# Mutating a minibinder against a LytTR family regulator

The target is a LytTR family transcriptional regulator from Oscillatoriales, possibly a single domain of it. Its site combines helices, strands and loops, with hydrophobic side chains set among polar ones.

Target sequence: MKGSFAQYAQESSTEIILYYINGNSETFSLPINSQQFQTILPQLLQQPWITFHLIDQTVCISTEKVMKIEIKPPINQMQGEGIFANSQRITPLQRNATR

Starting binder, a helical protein of 88 residues: SQLIRLYKTVQELYFEFLVGAGPDINDPEAQAISRKATRMFALLLQVGDLGDEDSPEAQRLMREARAIYARERERVRRYIERLRRERQ

Predicted complex (target, then binder):
């Protein structure tokens, strides 16, 4: 069981999973919560590069080579063109369920 | 707890920096600020891993993190103010 600080730090962080066009992915943890991350997300998506400063290295990632970004925990639902609130992911089991 | 309060304080400074600096990754000072923020977070996570905020090692780590924070608070403020003047 994690101590109260470790749980706090984890819950106040944002995980970002970047999926690259070559099929690989990387996961980064940012020491800001999802509401804070939501504030910078539009600017981030407009950049040609995303940069992560890690303790042992700096990673620069070309946004042109990123095909999908997953953000955990979820950010607040945004508004705008191409944004769909209250969506559901449909799986084969859900589509084929009879009861 | 003192550890959670300091972590929040560091987190707020880092967020202020991210918002104020914007997306320019080629600025060496912004990169240095980011590295110091990473160091502060690492120190505080190490304190959490020790499990006793009152131990001598935890106190040493907390003092180091606070010392860095004091310098970086002013550095971030000056940096953002300089950028604001340069962008007008």
């Amino acid at each position: 069981m994690k101590g109260s600080f470790a749980q706090y730090a984890q819950e106040s962080s944002t995980e970002i999973i970047l999926y690259y066009i070559n099929g690989n992915s990387e996961t980064f943890s940012l020491p800001i919560n999802s509401q804070q991350f939501q504030t910078i997300l539009p600017q981030l998506l407009q950049q040609p590069w995303i940069t992560f400063h890690l303790i042992d290295q700096t990673v620069c990632i070309s946004t042109e080579k990123v095909m999908k970004i997953e953000i955990k925990p979820p950010i607040n639902q945004m508004q705008g063109e191409g944004i769909f609130a209250n969506s559901q992911r449909i799986t084969p089991l859900q589509r084929n369920a009879t009861r | 707890s003192q550890l959670i309060r300091l972590y929040k304080t560091v987190q707020e400074l880092y967020f202020e920096f991210l918002v104020g600096a914007g997306p320019d990754i080629n600025d060496p000072e912004a990169q240095a600020i980011s590295r110091k923020a990473t160091r502060m977070f690492a120190l505080l996570l190490q304190v959490g891993d020790l499990g006793d905020e009152d131990s001598p090692e935890a106190q040493r780590l907390m003092r180091e993190a606070r010392a860095i924070y004091a310098r970086e608070r002013e550095r971030v403020r000056r940096y953002i103010e300089r950028l604001r003047r340069e962008r007008q």

The binder's first helix runs from target F5 and Y8, past P31, to T39 and I40, while its second helix meets target H53 and I55. All structures and outcomes here are computed, not measured in an assay. Each trial mutates the best design so far, called the parent, and is compared with it.

## Trial 1: F15→Y and A58→G

Binder F15, in the first helix, rests against target Q36 and T39, while binder A58, in the third, has no lasting contact. What do tyrosine and glycine do?

Prediction: The pair is favored by the calculation and is carried forward. Y15 still meets target Q36 and hydrogen-bonds to T39. Its hydroxyl plausibly suits this polar patch, though a contribution from G58 cannot be excluded.

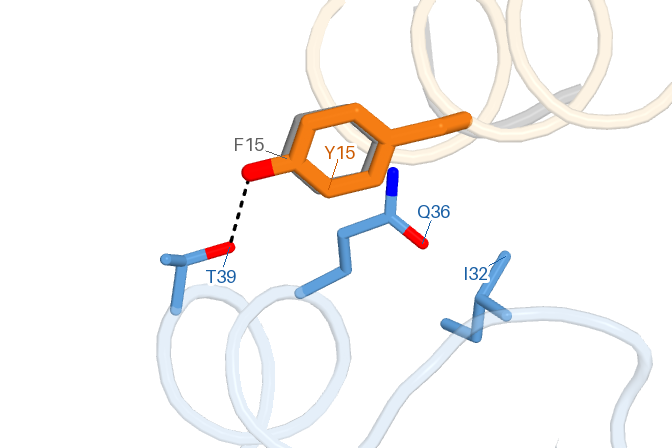
F15→Y, with the old side chain gray, the new one orange, and target I32, Q36 and T39 blue. These views use one predicted model apiece and draw its polar contacts as dashes; a bond that most other predictions lack is treated as absent in the text.

## Trial 2: Y14→I and L18→F

In the binder's first helix, Y14 covers target P31 and L18 touches target I40. Can the aromatic and aliphatic characters trade places?

Prediction: This is a far poorer predicted binder. Neither new residue holds a contact. Binder V19 takes over at target I40, and binder P23 leaves target Q43, L44 and Q47. Shape seems to matter beyond hydrophobicity, though either mutation could be responsible.

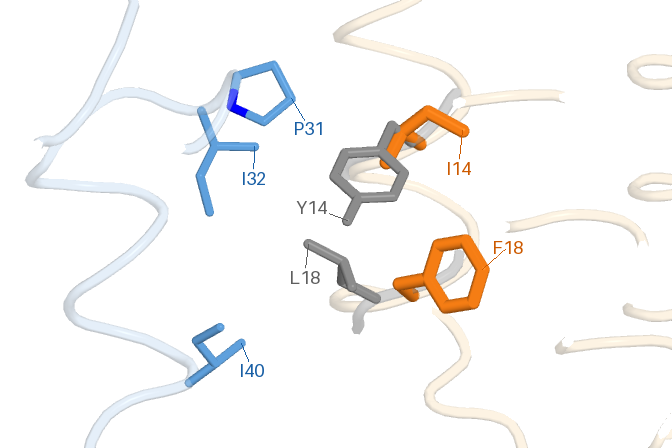
Y14→I and L18→F beside target P31, I32 and I40.

## Trial 3: Y15→E and D49→T

Binder Y15 engages target Q36 and T39, and D49, in the binder's second helix, has a backbone hydrogen bond with target K2. How do glutamate and threonine fare?

Prediction: Together they are predicted to be damaging. E15 lies against target I32 and Q36, but the bonds to T39 and K2 disappear. Either loss could contribute.

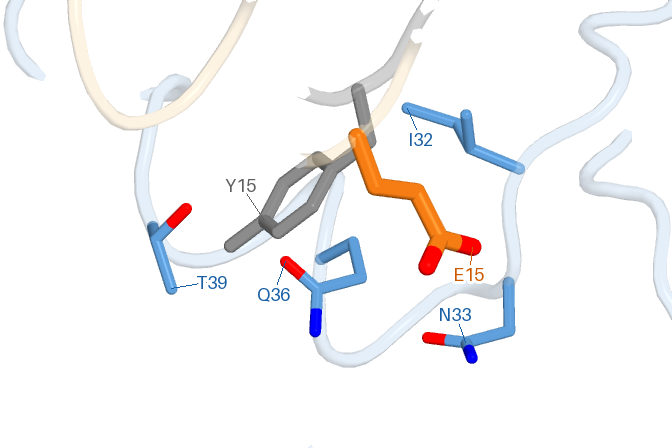
Y15→E with target I32, N33, Q36 and T39.

## Trial 4: D49→E and E53→Y

Binder D49 has its backbone bond with target K2, while binder E53, in a loop, has no regular partner. What follows from a longer acid and a new ring?

Prediction: The score is essentially unchanged, and the parent stays. E49 loses the bond and Y53 only grazes target F5. The K2 bond looks dispensable, which points tentatively to position 15 in the previous trial.

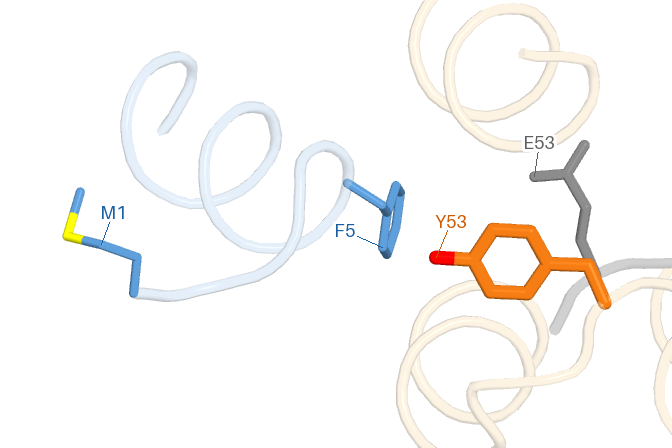
E53→Y near target M1 and F5.

## Trial 5: L3→F

Binder L3, early in the first helix, leans on target F5. What happens when ring faces ring?

Prediction: The mutation is predicted to destabilize the complex greatly. F3 still touches target F5, but binder I4 and Y7 lose it, and binder Q11 loses its bond to target Y8. The bulkier ring probably displaces its neighbors, and new packing by binder Q11 and E53 does not compensate.

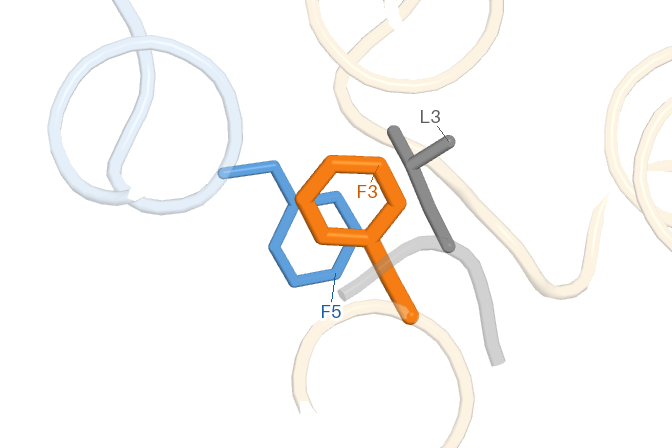
L3→F beside target F5.

## Trial 6: L45→F

Binder L45 reaches target F5 from the second helix. How does phenylalanine fare from this side?

Prediction: The calculation disfavors it. F45 adds contact with target A9, but binder Q11 trades its bonds to target Y8 and S12 for packing, and binder T38 loses its bond to the target H53 backbone. Extra bulk apparently shifts polar groups out of alignment.

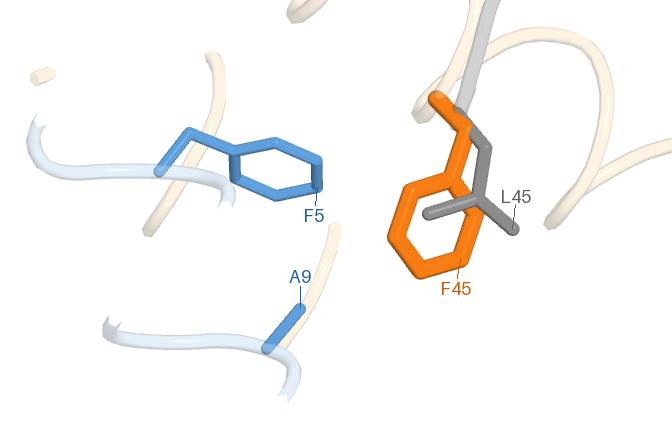
L45→F with target F5 and A9.

## Trial 7: S1→N and Q11→D

Binder S1 has no lasting contact. Q11, in the binder's first helix, hydrogen-bonds to target Y8 and S12 and to the backbone of S12 and P31. What do asparagine and aspartate bring?

Prediction: The variant is far inferior by the score and cannot be placed reliably on the target. Q11→D is the likelier cause, though not isolated, since aspartate is shorter, charged and unable to donate hydrogen bonds.

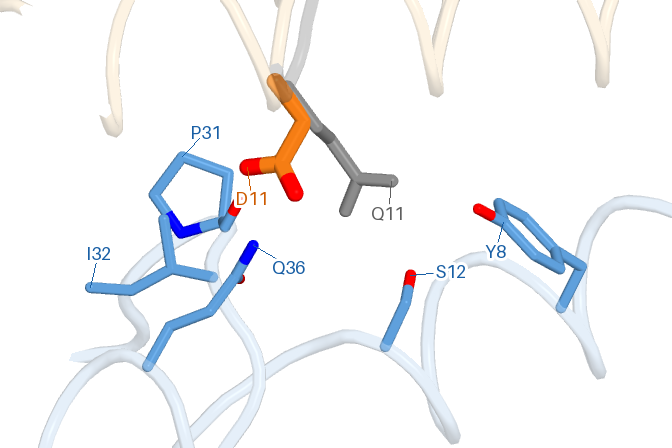
Q11→D laid onto the parent's pose, with target Y8, S12, P31, I32 and Q36.

## Trial 8: Y15→D

Binder Y15 lies against target Q36 and bonds to T39. Can a short acid do this job?

Prediction: Aspartate gives a poorer predicted binder. D15 touches and hydrogen-bonds to target Q36 but no longer reaches T39. The new bond seems not to replace tyrosine's reach and broad surface.

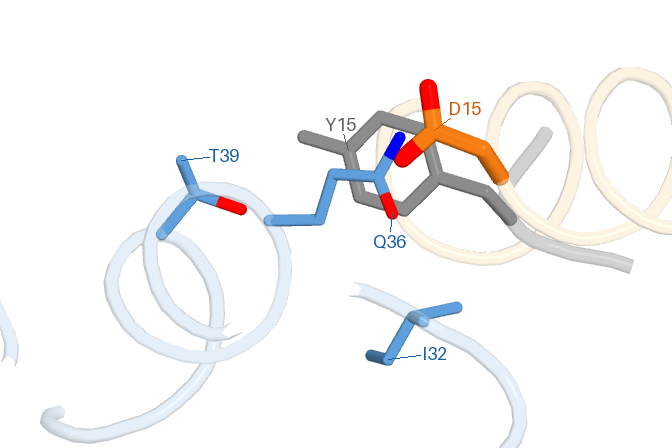
Y15→D with target I32, Q36 and T39.

## Trial 9: L18→I

Binder L18 meets target I40. Does moving the side chain's branch point matter?

Prediction: The mutation is predicted to be tolerated, but is not kept. I18 retains target I40, binder Y15 gains target I32, and binder P23 loses target L44. A similarly sized aliphatic residue appears sufficient.

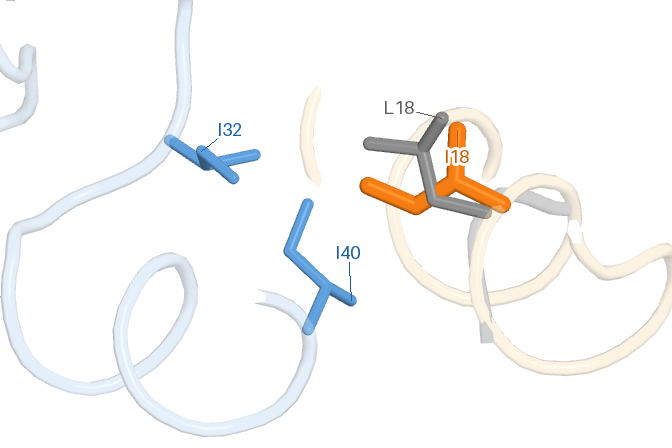
L18→I beside target I32 and I40.

## Trial 10: Y7→R

Binder Y7, in the first helix, sits against target F5, Y8 and A9. What does arginine do there?

Prediction: It is predicted to be severely damaging. No dependable arrangement of the complex emerges, so new contacts cannot be read. A flexible, charged side chain probably substitutes poorly for a ring on this largely nonpolar surface.

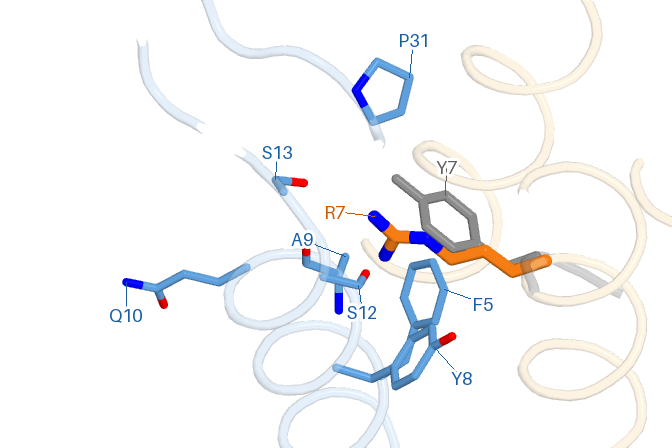
Y7→R laid onto the parent's pose, with target F5, Y8, A9, Q10, S12, S13 and P31.

## Trial 11: S55→P

Binder S55, in the third helix, makes no lasting contact with the target. Does proline make a difference?

Prediction: The mutation is predicted to be advantageous and joins the parent. P55 has no target partner either, and binder P23 loses target L44, so the contacts do not explain the gain. Proline might stiffen the backbone near the start of the helix.

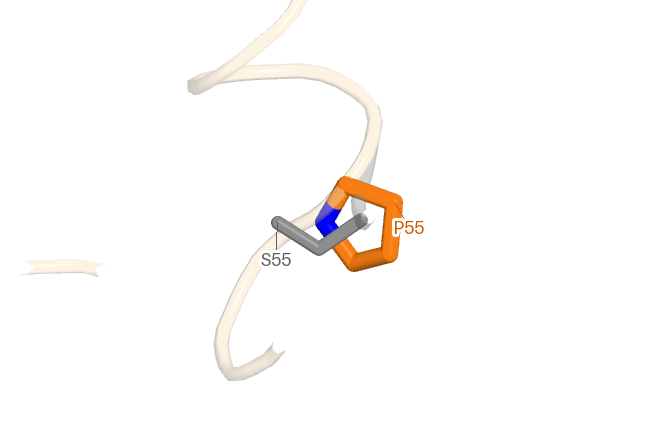
S55→P, with no target residue close enough to draw.

## Trial 12: Y7→N and Q31→N

Binder Y7 covers target F5, Y8 and A9, and binder Q31, in the second helix, touches target H53. What if both become asparagine?

Prediction: The pair is strongly disfavored by the calculation, and the binder's placement becomes uncertain. Losing the Y7 ring is the likely cause, given the arginine result, though Q31→N may contribute.

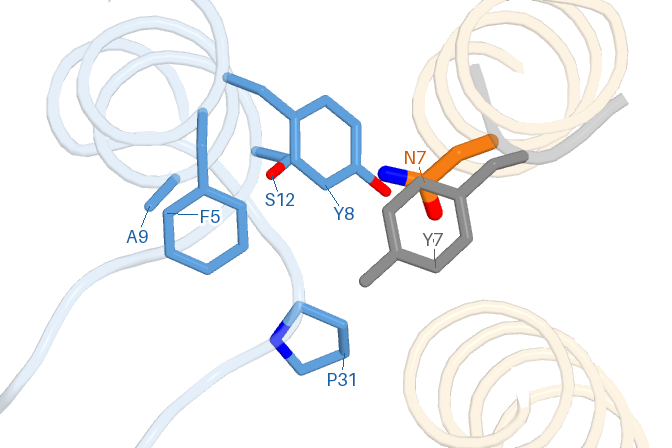
Y7→N with target F5, Y8, A9, S12 and P31.

## Trial 13: Y15→H

Binder Y15 offers packing to target Q36 and a hydrogen bond to T39. Can another polar ring stand in?

Prediction: Histidine is inferior by the score. H15 touches both residues and bonds to target T39 and the Q36 backbone, yet binder T38 loses target L54 and its bond to the H53 backbone. Bonding to T39 is evidently not enough, and the shorter ring may pull the binder out of position.

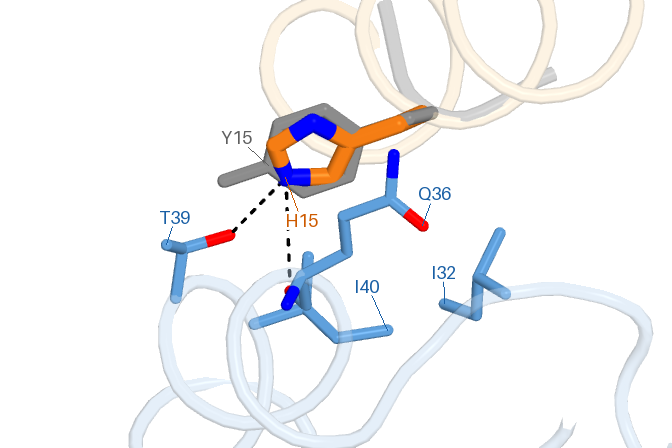
Y15→H with target I32, Q36, T39 and I40.

## Trial 14: I4→Y and G22→S

Binder I4, in the first helix, contacts target F5 and Y8, while binder G22, in a loop, brushes target Q43. What do larger, hydroxyl-bearing residues do?

Prediction: They are predicted to destabilize the complex. Y4 keeps the packing and bonds to target S4 and the F5 backbone, while S22 has no partner. Binder Q11 swaps its bonds to target Y8 and S12 for packing, and binder T38 loses target L54. Crowding near F5 is plausible, but the loss of glycine may also count.

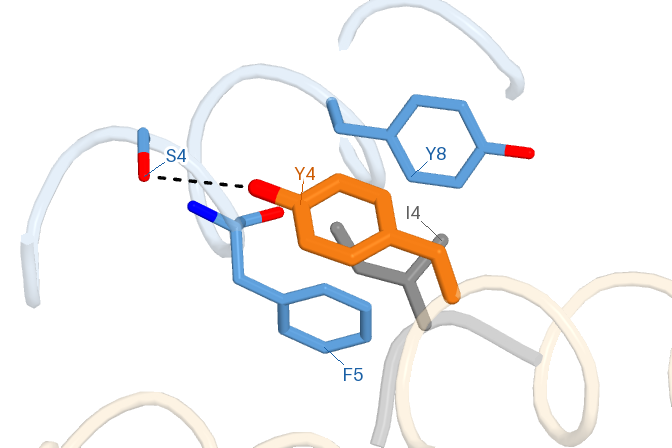
I4→Y beside target S4, F5 and Y8.

## Trial 15: S34→L

Binder S34, in the second helix, lies against target H53. How does a larger, hydrophobic residue fare?

Prediction: The result is a much poorer predicted binder, with no trustworthy placement on the target. Leucine may be too large for the helix's close approach to H53.

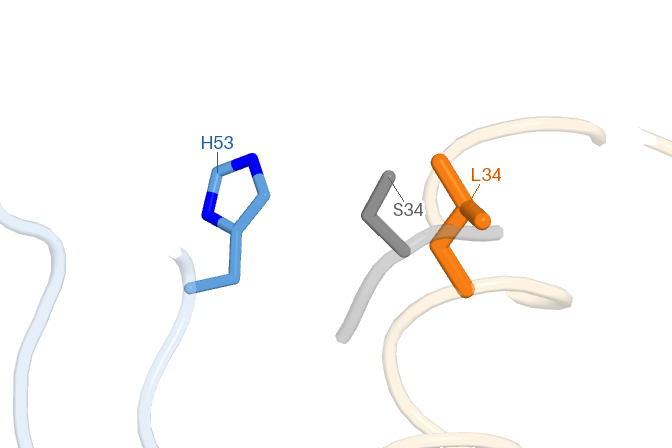
S34→L beside target H53.

## Trial 16: D27→G

Binder D27, in the loop between the first two helices, has no regular target contact. What does removing its side chain do?

Prediction: Glycine is predicted to stabilize the complex and is carried forward. G27 has no partner itself, but neighboring N26 now hydrogen-bonds to target T51 and the W49 backbone. Added backbone freedom probably lets the loop settle against this strand.

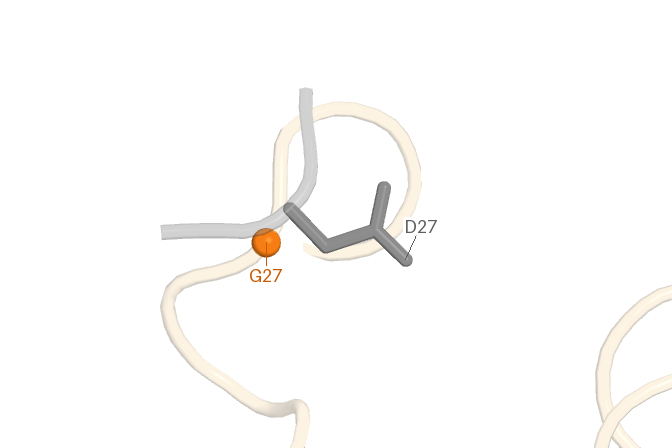
D27→G, with no target residue near enough to show.

## Trial 17: L3→R and F41→Y

Binder L3 touches target F5, and F41, in the binder's second helix, rests on target P31. What comes of adding a charge and a hydroxyl?

Prediction: The combination is predicted to be highly damaging. Both contacts persist and Y41 bonds to the target P31 backbone. However, binder I4 loses target S4, and binder Q11 shifts from the target Y8 and S12 side chains to the S12 backbone and I32. Either charge beside F5 or a hydroxyl intruding at P31 could be responsible.

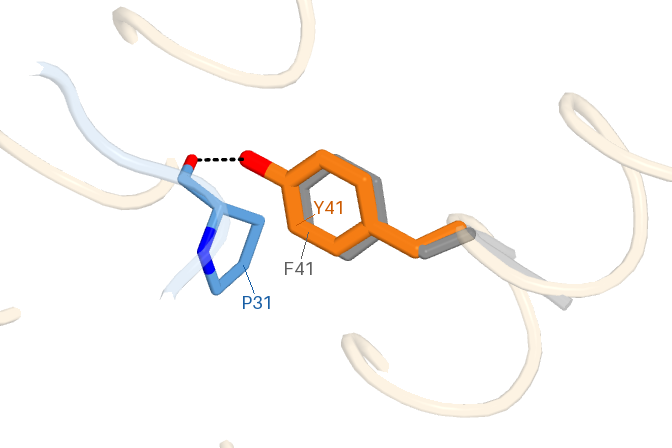
F41→Y beside target P31.

## Trial 18: F41→L

Binder F41 presents its ring to target P31. Does this contact need to be aromatic?

Prediction: Leucine is predicted to be tolerated, and the parent stays. L41 keeps target P31, suggesting that nonpolar packing suffices. Binder Y14, N26 and T38 lose target I32, T51 and I55 respectively, at no clear cost.

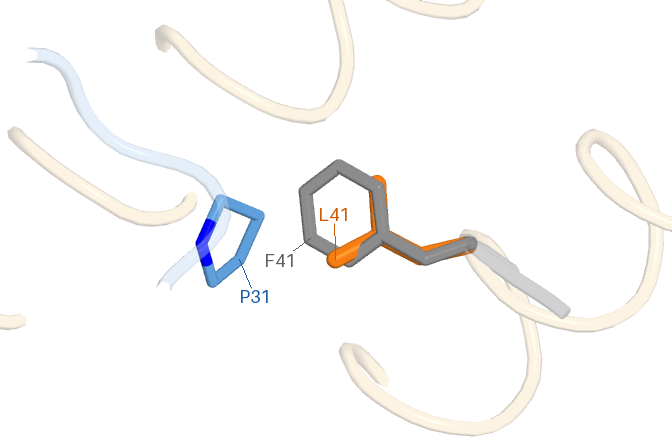
F41→L beside target P31.

## Trial 19: P23→N and R39→E

Binder P23, in a loop, skims target Q43 and Q47, while binder R39, in the second helix, has no lasting contact. What do an amide and a charge reversal do?

Prediction: The calculation rates the pair about level with the parent, and it is not kept. N23 hydrogen-bonds to target Q47 and E39 has no partner. A bond at the edge of the site may gain little over bonding to water.

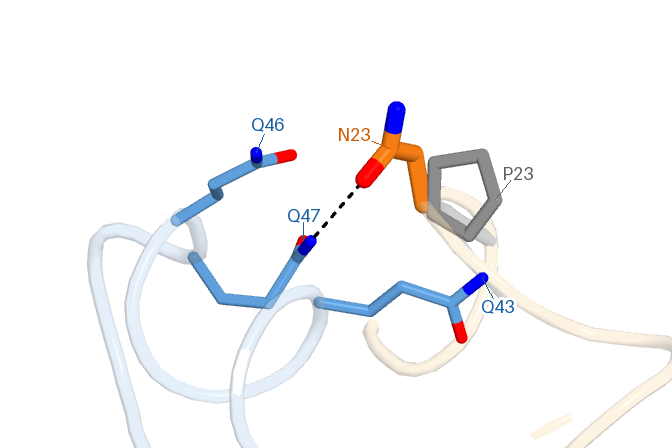
P23→N with target Q43, Q46 and Q47.

## The resulting design

The best design, from trial 16, carries F15→Y, D27→G, S55→P and A58→G. It is a far better predicted binder than the start, and its interface is modelled with confidence.

Final sequence: SQLIRLYKTVQELYYEFLVGAGPDINGPEAQAISRKATRMFALLLQVGDLGDEDPPEGQRLMREARAIYARERERVRRYIERLRRERQ

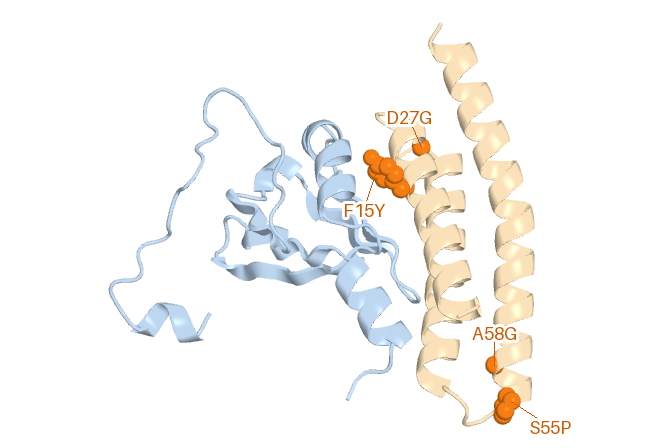
The final complex, with the target pale blue, the binder pale orange and side chains that differ from the start as orange spheres.

## What this target wants from a binder

Around target F5 and Y8, the predictions favor the ring of binder Y7 flanked by aliphatic L3, I4 and L45. Variants that remove this ring, or put rings at the flanking positions, are disfavored even when they add contacts. Binder Q11 appears to be the polar anchor, and several poorer variants lose its bonds to target Y8 or S12.

At target Q36 and T39, the calculation prefers tyrosine at binder position 15 to histidine or an acid. Target P31, I32 and I40 suit binder Y14, leucine or isoleucine at 18, and phenylalanine or leucine at 41. Near target H53, the predictions favor a small residue at binder position 34 and an intact bond from binder T38 to the target backbone. Glycine at binder position 27 and proline at 55 help without steady contacts of their own.

By these predictions, the things to avoid are added bulk or charge beside target F5, a large side chain at binder position 34, and new contacts gained at the expense of the hydrogen bonds from binder Q11 and T38.